# A nanobody against a SirA-like protein

The surface this nanobody covered on a SirA-like protein from Gammaproteobacteria comprised a helix, a short loop and the strand that followed. It was largely nonpolar, with a histidine and an arginine on the helix.

Target sequence: MIIAKTIDAKGLSCPLPLLKAKQGLHQIDAGECVEVLATDAGSVRDFHAFVALTAHVMVEFLEHQDHYRYVIQKA

Starting nanobody: QVQLQESGGGLVQPGGSLRLSCAASGLTSRTLAMGWFRQAPGKEREFVAMILRHIDITDYADSVKGRFTISRDNGKNTVYLQMDSLKPEDTAVYYCAALVRYRRGRARPSDVDSWGQGTQVTVSS

This is the structural model for those sequences.
């Protein structure tokens, strides 16, 4: 698993964490991953729904005490 | 240690129904979805259905859409597969799976980190 880009979106509200993730995915090669850190609870639905509407792969979702971590592999 | 216990398999006539259950214990925070794969003799293990753990999104293999329904019990880490309008080609060992990757439309065995022991479903006249 190669994380080509890490996006710190902690403190940002919807839709900003997802928009930054989309921008990051655009900047990397297929097969590489973006890592996104977020605190907005709405991001959980946003990121899972986003992956469901694309060919990208959610390779990790972790709920920590103070943030969420998403790792998305570009198709 | 993730443990998956299937139940509900059996012999049924074409057009019949079965409901499979999978009770999970020890699921980790890495588990993104639970689902079902099946393997007929001499064939590769193939995706059947899955449901995301954290939101209500389901995916199905094309061969079972409209006939099978996956659901879960939010409080008990249990998933169910309702299989209606069964056909002889549905005959297989059905495996419960805990998936650590989510890809739209088609999960692969490589997305699974834990398997159940399997339950036999036989559809025959």

All structures were computer models, and effects on binding were predicted from them rather than measured. Residues are numbered sequentially along each chain, not by an antibody scheme. Each variant carried one swap in a binding loop (CDR) of the nanobody and was compared with the parent, the best design up to that point.

## I55L

Ile55 in CDR2 lay against Arg45 and His48 of the target helix. Leucine was predicted to impair binding. The variant could not be placed reliably, suggesting that the position of the side chain's branch mattered here.

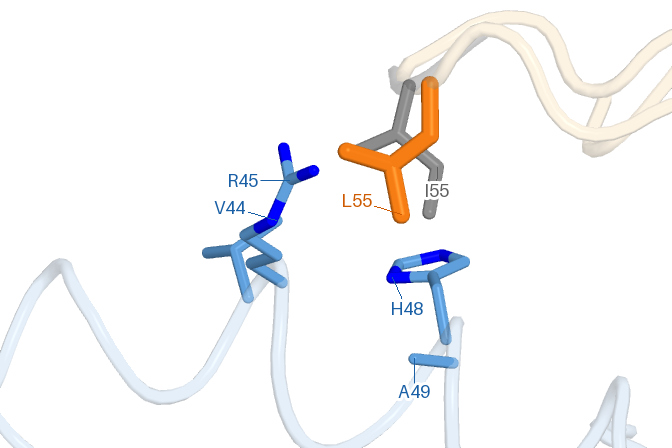
I55L beside target Val44, Arg45, His48 and Ala49, with the old side chain gray, the new one orange and target residues blue. In every panel, a dashed line is a polar contact in that particular model; the text follows the consensus of the predictions, so the two can differ.

## Y102R

Tyr102 in CDR3 rested on target Val51 and Ala52 and made a backbone-to-backbone hydrogen bond with target Met58. The calculation disfavored arginine. No dependable binding geometry emerged; a flexible, charged chain was probably a poor substitute for a ring on this nonpolar patch.

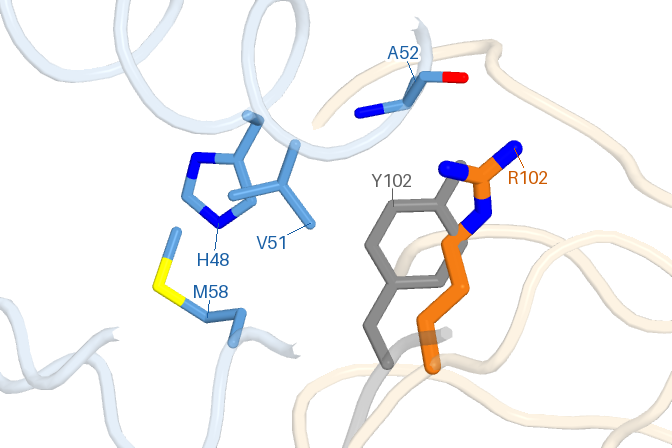
Y102R, overlaid on the parent's pose, with target His48, Val51, Ala52 and Met58.

## L52E

Leu52 in CDR2 only grazed target His48. With glutamate, the modelled interaction got weaker. The docking became uncertain, perhaps because a charge was costly in a partly sheltered position.

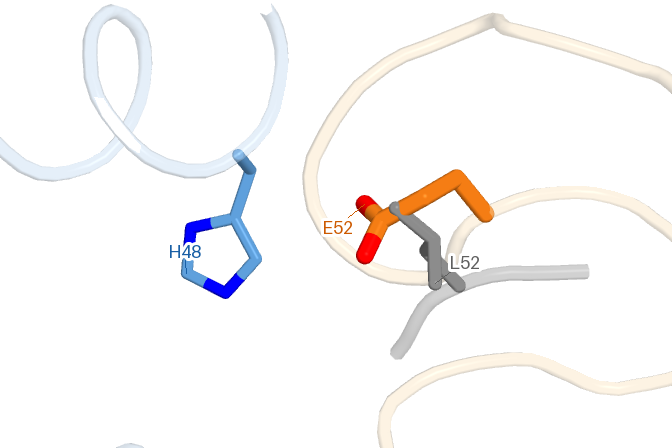
L52E beside target His48.

## R101E

Arg101 in CDR3 leaned on Val59 of the target strand. Reversing its charge was predicted to impair binding. The model found no convincing arrangement. Glutamate has a shorter hydrocarbon stem to lay against valine, and nearby target Glu60 may have repelled it.

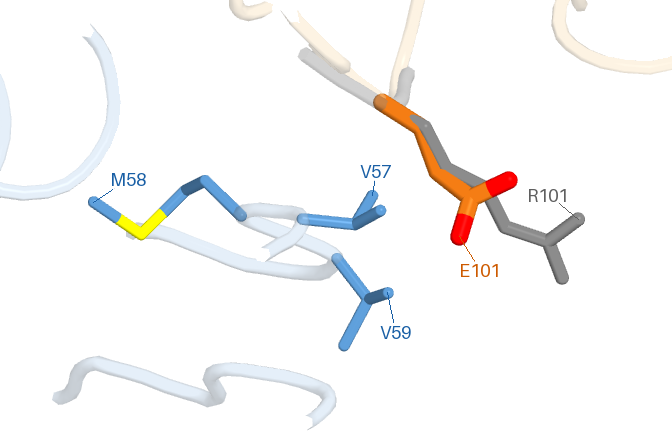
R101E, overlaid on the parent's pose, with target Val57, Met58 and Val59.

## L32V

Leu32 in CDR1 nestled against target Met58 and Phe61. Valine was disfavored by the calculation. The variant's position was unresolved; one carbon shorter, valine plausibly fell short of that hydrophobic pair.

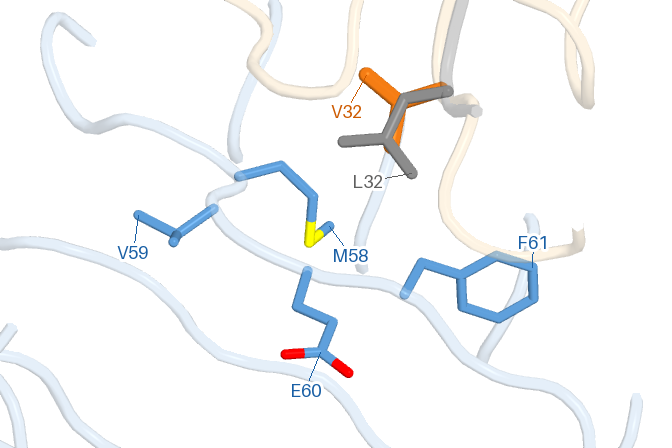
L32V beside target Met58, Val59, Glu60 and Phe61.

## R103S

Arg103 in CDR3 touched target Val57. Serine was predicted to improve binding greatly, and this variant became the parent. Ser103 kept the contact, while neighboring Arg104 gained a backbone-to-backbone hydrogen bond with target Thr54. The smaller side chain probably let CDR3 settle closer to the target loop.

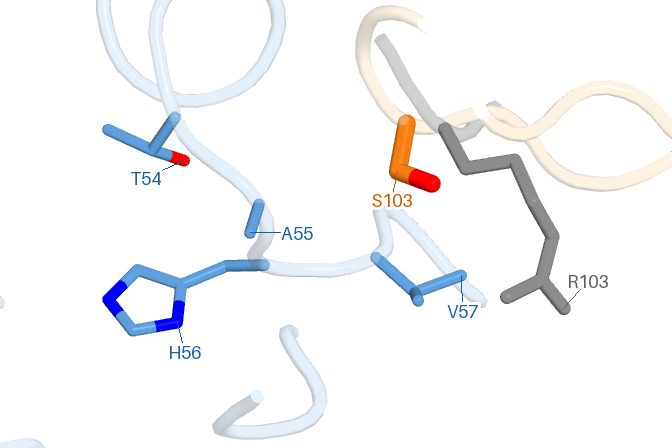
R103S beside target Thr54, Ala55, His56 and Val57.

## L52T

In the new parent, Leu52 brushed target His48 and Ala52. Threonine made the modelled interaction much weaker. Only a faint touch on Ala52 remained, and the nanobody's Tyr102 lost its packing against His48. Leucine may therefore have helped to hold the tyrosine in place.

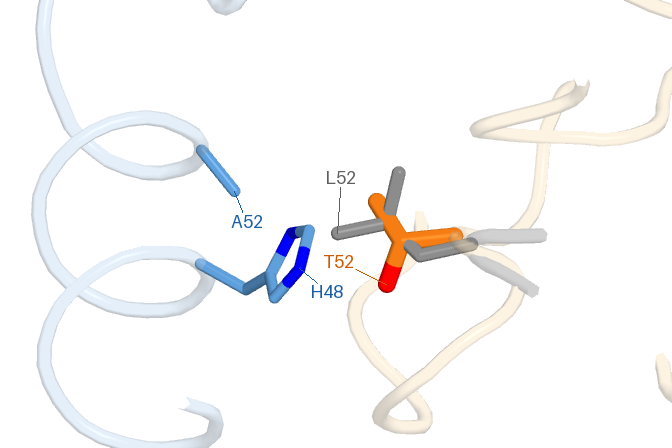
L52T beside target His48 and Ala52.

## S103F

Ser103 sat against target Val57. The calculation strongly disfavored phenylalanine. No reliable complex resulted. Taken with the arginine result, this suggested too little room for a large side chain, charged or nonpolar.

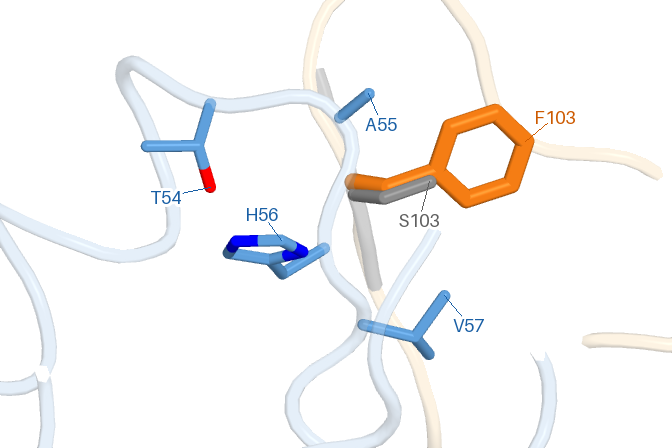
S103F beside target Thr54, Ala55, His56 and Val57.

## Y102S

Tyr102 now contacted target His48, Val51, Ala52 and Met58, and hydrogen-bonded to His48 as well as to the Met58 backbone. Serine was predicted to impair binding severely. The placement became doubtful, presumably because serine kept a hydroxyl but lacked the ring's reach and packing surface.

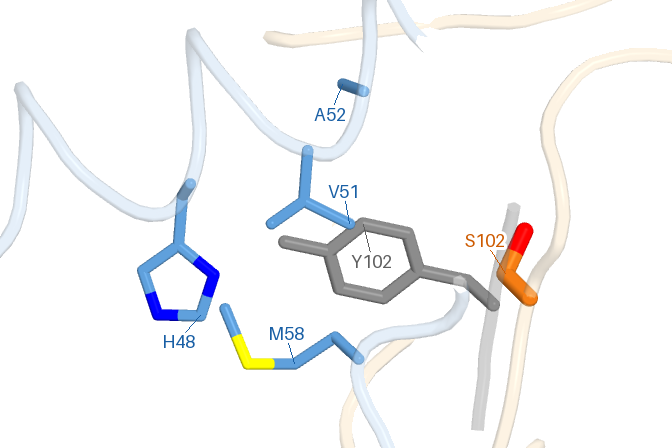
Y102S, overlaid on the parent's pose, with target His48, Val51, Ala52 and Met58.

## Y102D

Aspartate replaced the same tyrosine, which bridged the target's helix and strand. The modelled interaction got far weaker. No clear orientation emerged. Aspartate can hydrogen-bond to histidine, but here it probably brought a charge onto nonpolar surface while leaving the ring's space unfilled.

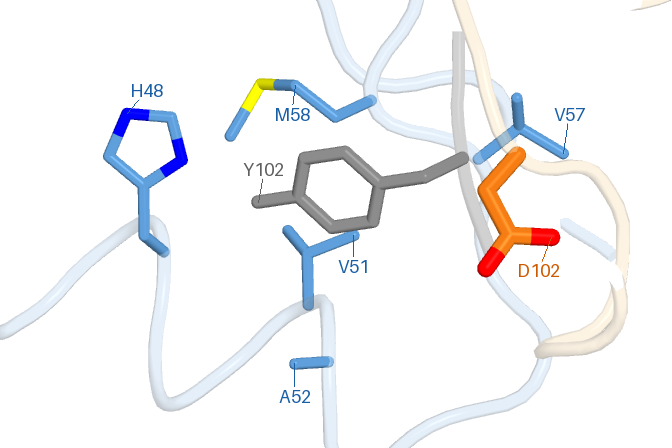
Y102D, overlaid on the parent's pose, with target His48, Val51, Ala52, Val57 and Met58.

## R106L

Arg106 in CDR3 made glancing contact with target Ala55. Leucine left predicted binding essentially unchanged, and the parent was kept. Leu106 had no persistent target contact, implying a peripheral position. The nanobody's Arg104 gained packing against target Thr54 and a hydrogen bond to the target Leu53 backbone, without net benefit.

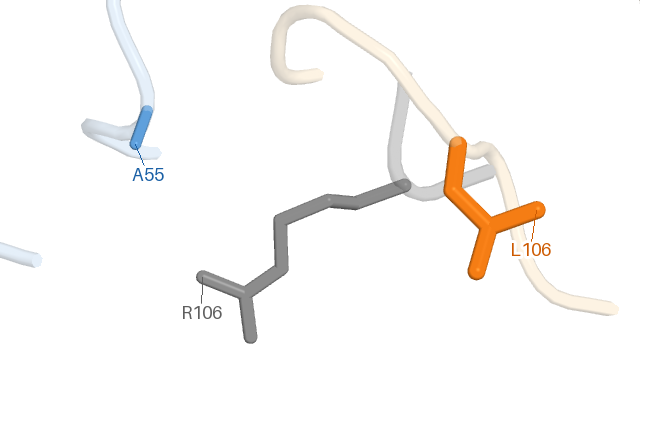
R106L beside target Ala55.

## R104W

Arg104 in CDR3 lay along target Leu53, its backbone hydrogen-bonded to that of target Thr54. Tryptophan was disfavored by the calculation. It met target Ala52 instead, and the backbone bond disappeared. The nanobody's Tyr102 gained a hydrogen bond to the target His48 backbone but stopped packing against that residue. The rigid ring apparently shifted CDR3.

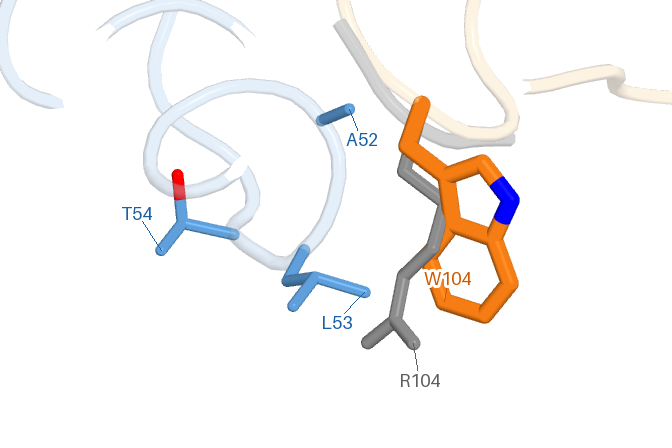
R104W beside target Ala52, Leu53 and Thr54.

## I57V

Ile57 in CDR2 covered target Ala49 and Ala52. With valine, the modelled interaction stayed about as strong, so the parent remained. Val57 merely skimmed Ala52, suggesting that this packing contributed little.

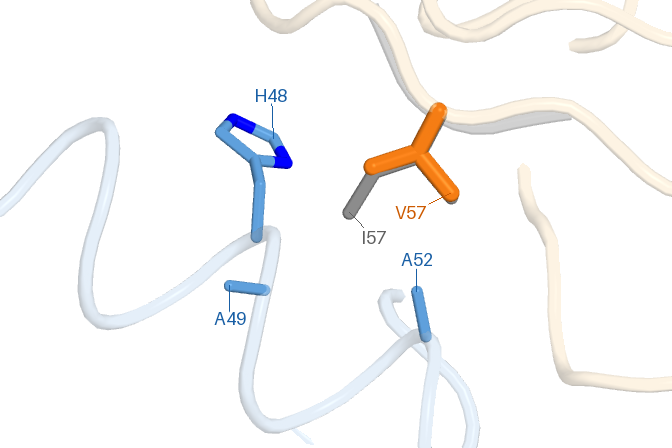
I57V beside target His48, Ala49 and Ala52.

## R101W

Arg101 in this parent rested on target Val57. Tryptophan was predicted to impair binding markedly. The model could not settle on a bound position. As with glutamate, arginine's positive charge and long, slender stem were both lost, and either may have mattered.

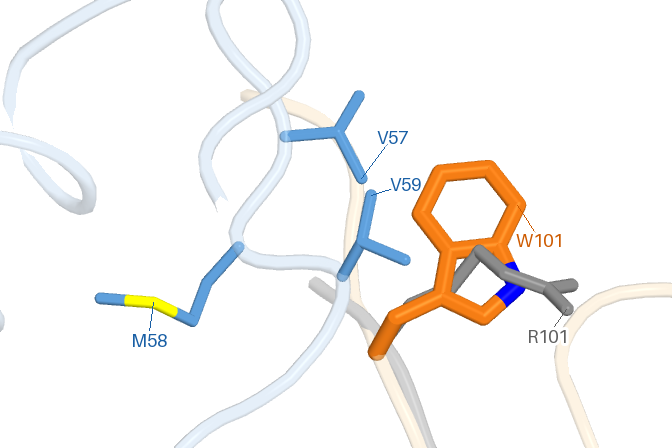
R101W, overlaid on the parent's pose, with target Val57, Met58 and Val59.

## S29V

Ser29 in CDR1 lightly touched target Phe61 and Leu62. The calculation favored valine, and the swap was carried forward. The contacts stayed just as light and so did not explain the gain, though a nonpolar side chain may have suited these neighbors better.

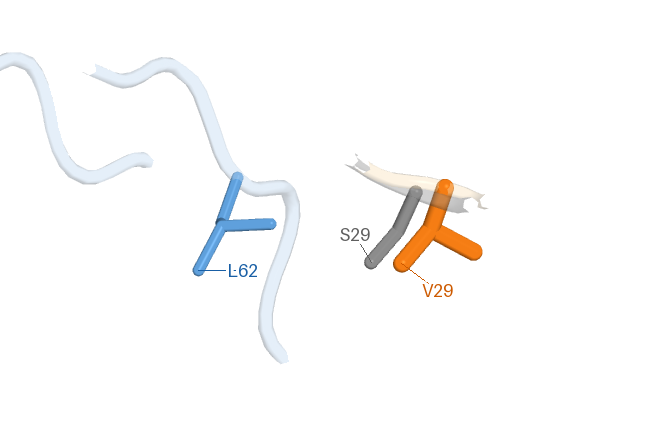
S29V beside target Leu62.

## H54Y

His54 in CDR2 pressed against target His48 and Phe61. The modelled interaction got weaker with tyrosine. The new ring met the same two residues, leaving the cause unclear; it may simply have been too long to fit comfortably.

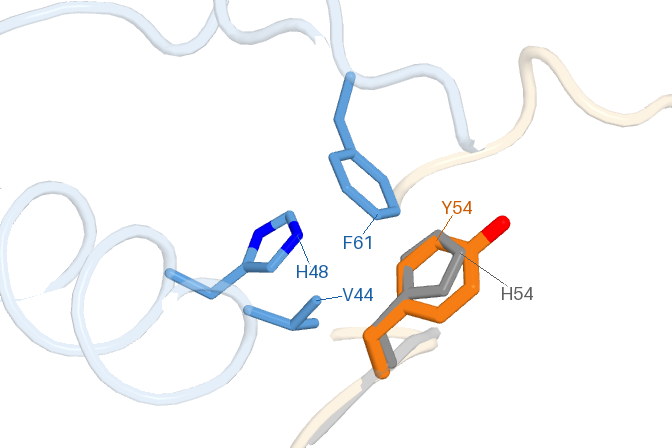
H54Y beside target Val44, His48 and Phe61.

## L32Y

Leu32 still lay against target Met58 and Phe61. Tyrosine was heavily disfavored by the calculation. The variant had no well-defined binding mode. Since smaller valine also lost ground, the site seemed closely matched to leucine's size.

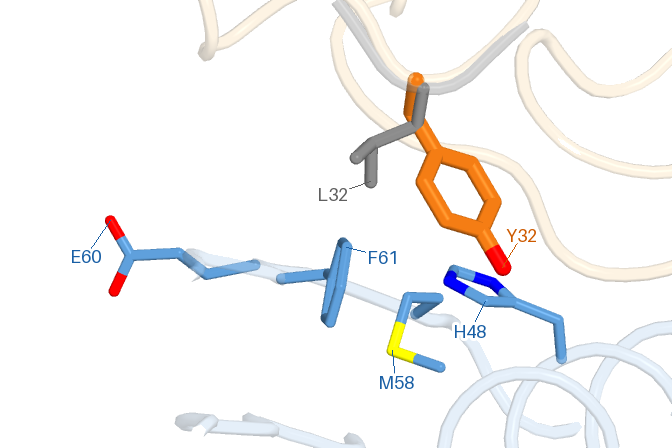
L32Y, overlaid on the parent's pose, with target His48, Met58, Glu60 and Phe61.

## L52W

Tryptophan replaced Leu52, which just reached target His48 and Ala52. The swap was predicted to impair binding sharply. The docking was unreliable, possibly through crowding. Together with glutamate and threonine, this pointed to a need for a medium-sized hydrophobic residue.

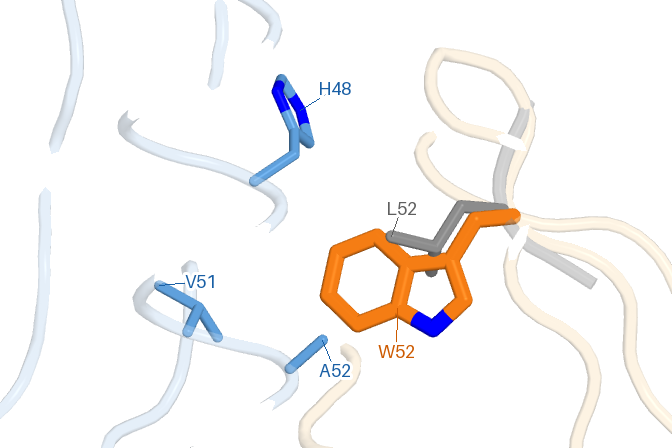
L52W beside target His48, Val51 and Ala52.

## T31I

Thr31 in CDR1 had no lasting contact with the target. With isoleucine, the modelled interaction got stronger, and the swap was retained. Ile31 made no consistent contact either, but other nanobody residues readjusted. Arg101 gained packing against target Val59, Arg104 gained packing against target Thr54, and Tyr102 added a hydrogen bond to the target His48 backbone, while Ile57 left target Ala52. The benefit was probably indirect, through the positioning of the loops.

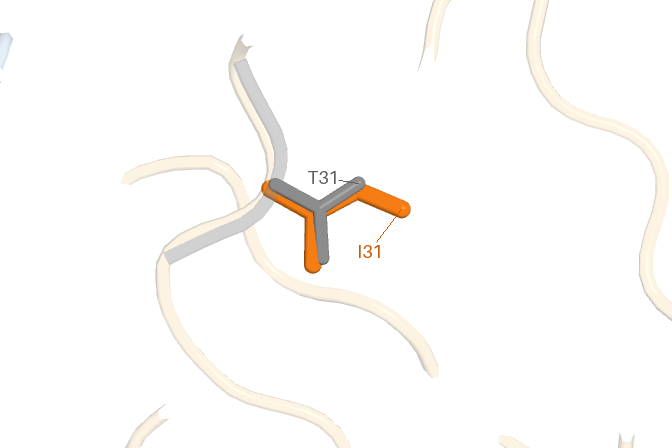
T31I, with no target residue close enough to be drawn.

## The resulting design

The best design combined S29V+T31I+R103S. It was predicted to bind far better than the starting nanobody, and its interface was modelled with confidence.

Final sequence: QVQLQESGGGLVQPGGSLRLSCAASGLTVRILAMGWFRQAPGKEREFVAMILRHIDITDYADSVKGRFTISRDNGKNTVYLQMDSLKPEDTAVYYCAALVRYSRGRARPSDVDSWGQGTQVTVSS

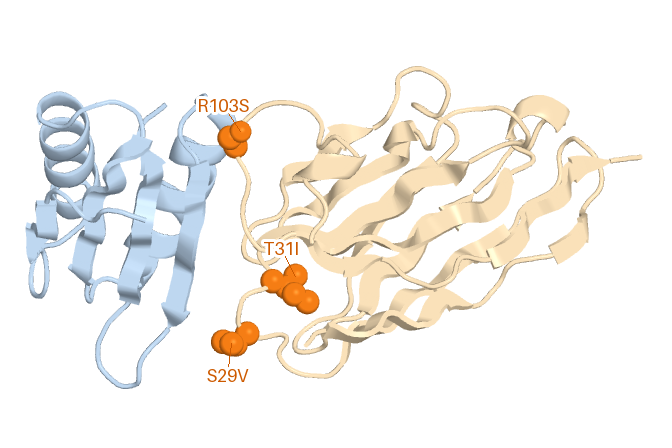
The whole final complex, with the target pale blue, the nanobody pale orange and side chains that differ from the start as orange spheres.

## What the predictions favored on this target

The predictions favored a tyrosine at nanobody position 102, spanning target His48, Val51, Ala52 and Met58 and hydrogen-bonding to both helix and strand. Charged or small replacements were disfavored. Beside it, position 103 did best with a small side chain, flanked by flexible arginines: Arg101 over target Val57 and Val59, and Arg104 along target Leu53 to Ala55, pairing backbones with Thr54.

Elsewhere the calculation preferred a close match of shape: Leu32 against target Met58 and Phe61, His54 against target His48 and Phe61, Ile55 on the target helix, and Leu52 despite its slight direct contact. Branched nonpolar residues were favored at nanobody positions 29 and 31, while positions 57 and 106 each tolerated the one swap tried.

The predictions argued against acidic residues at nanobody positions 52, 101 and 102, against shrinking either leucine, and against added aromatic bulk, which was disfavored at 32, 52, 54, 101, 103 and 104.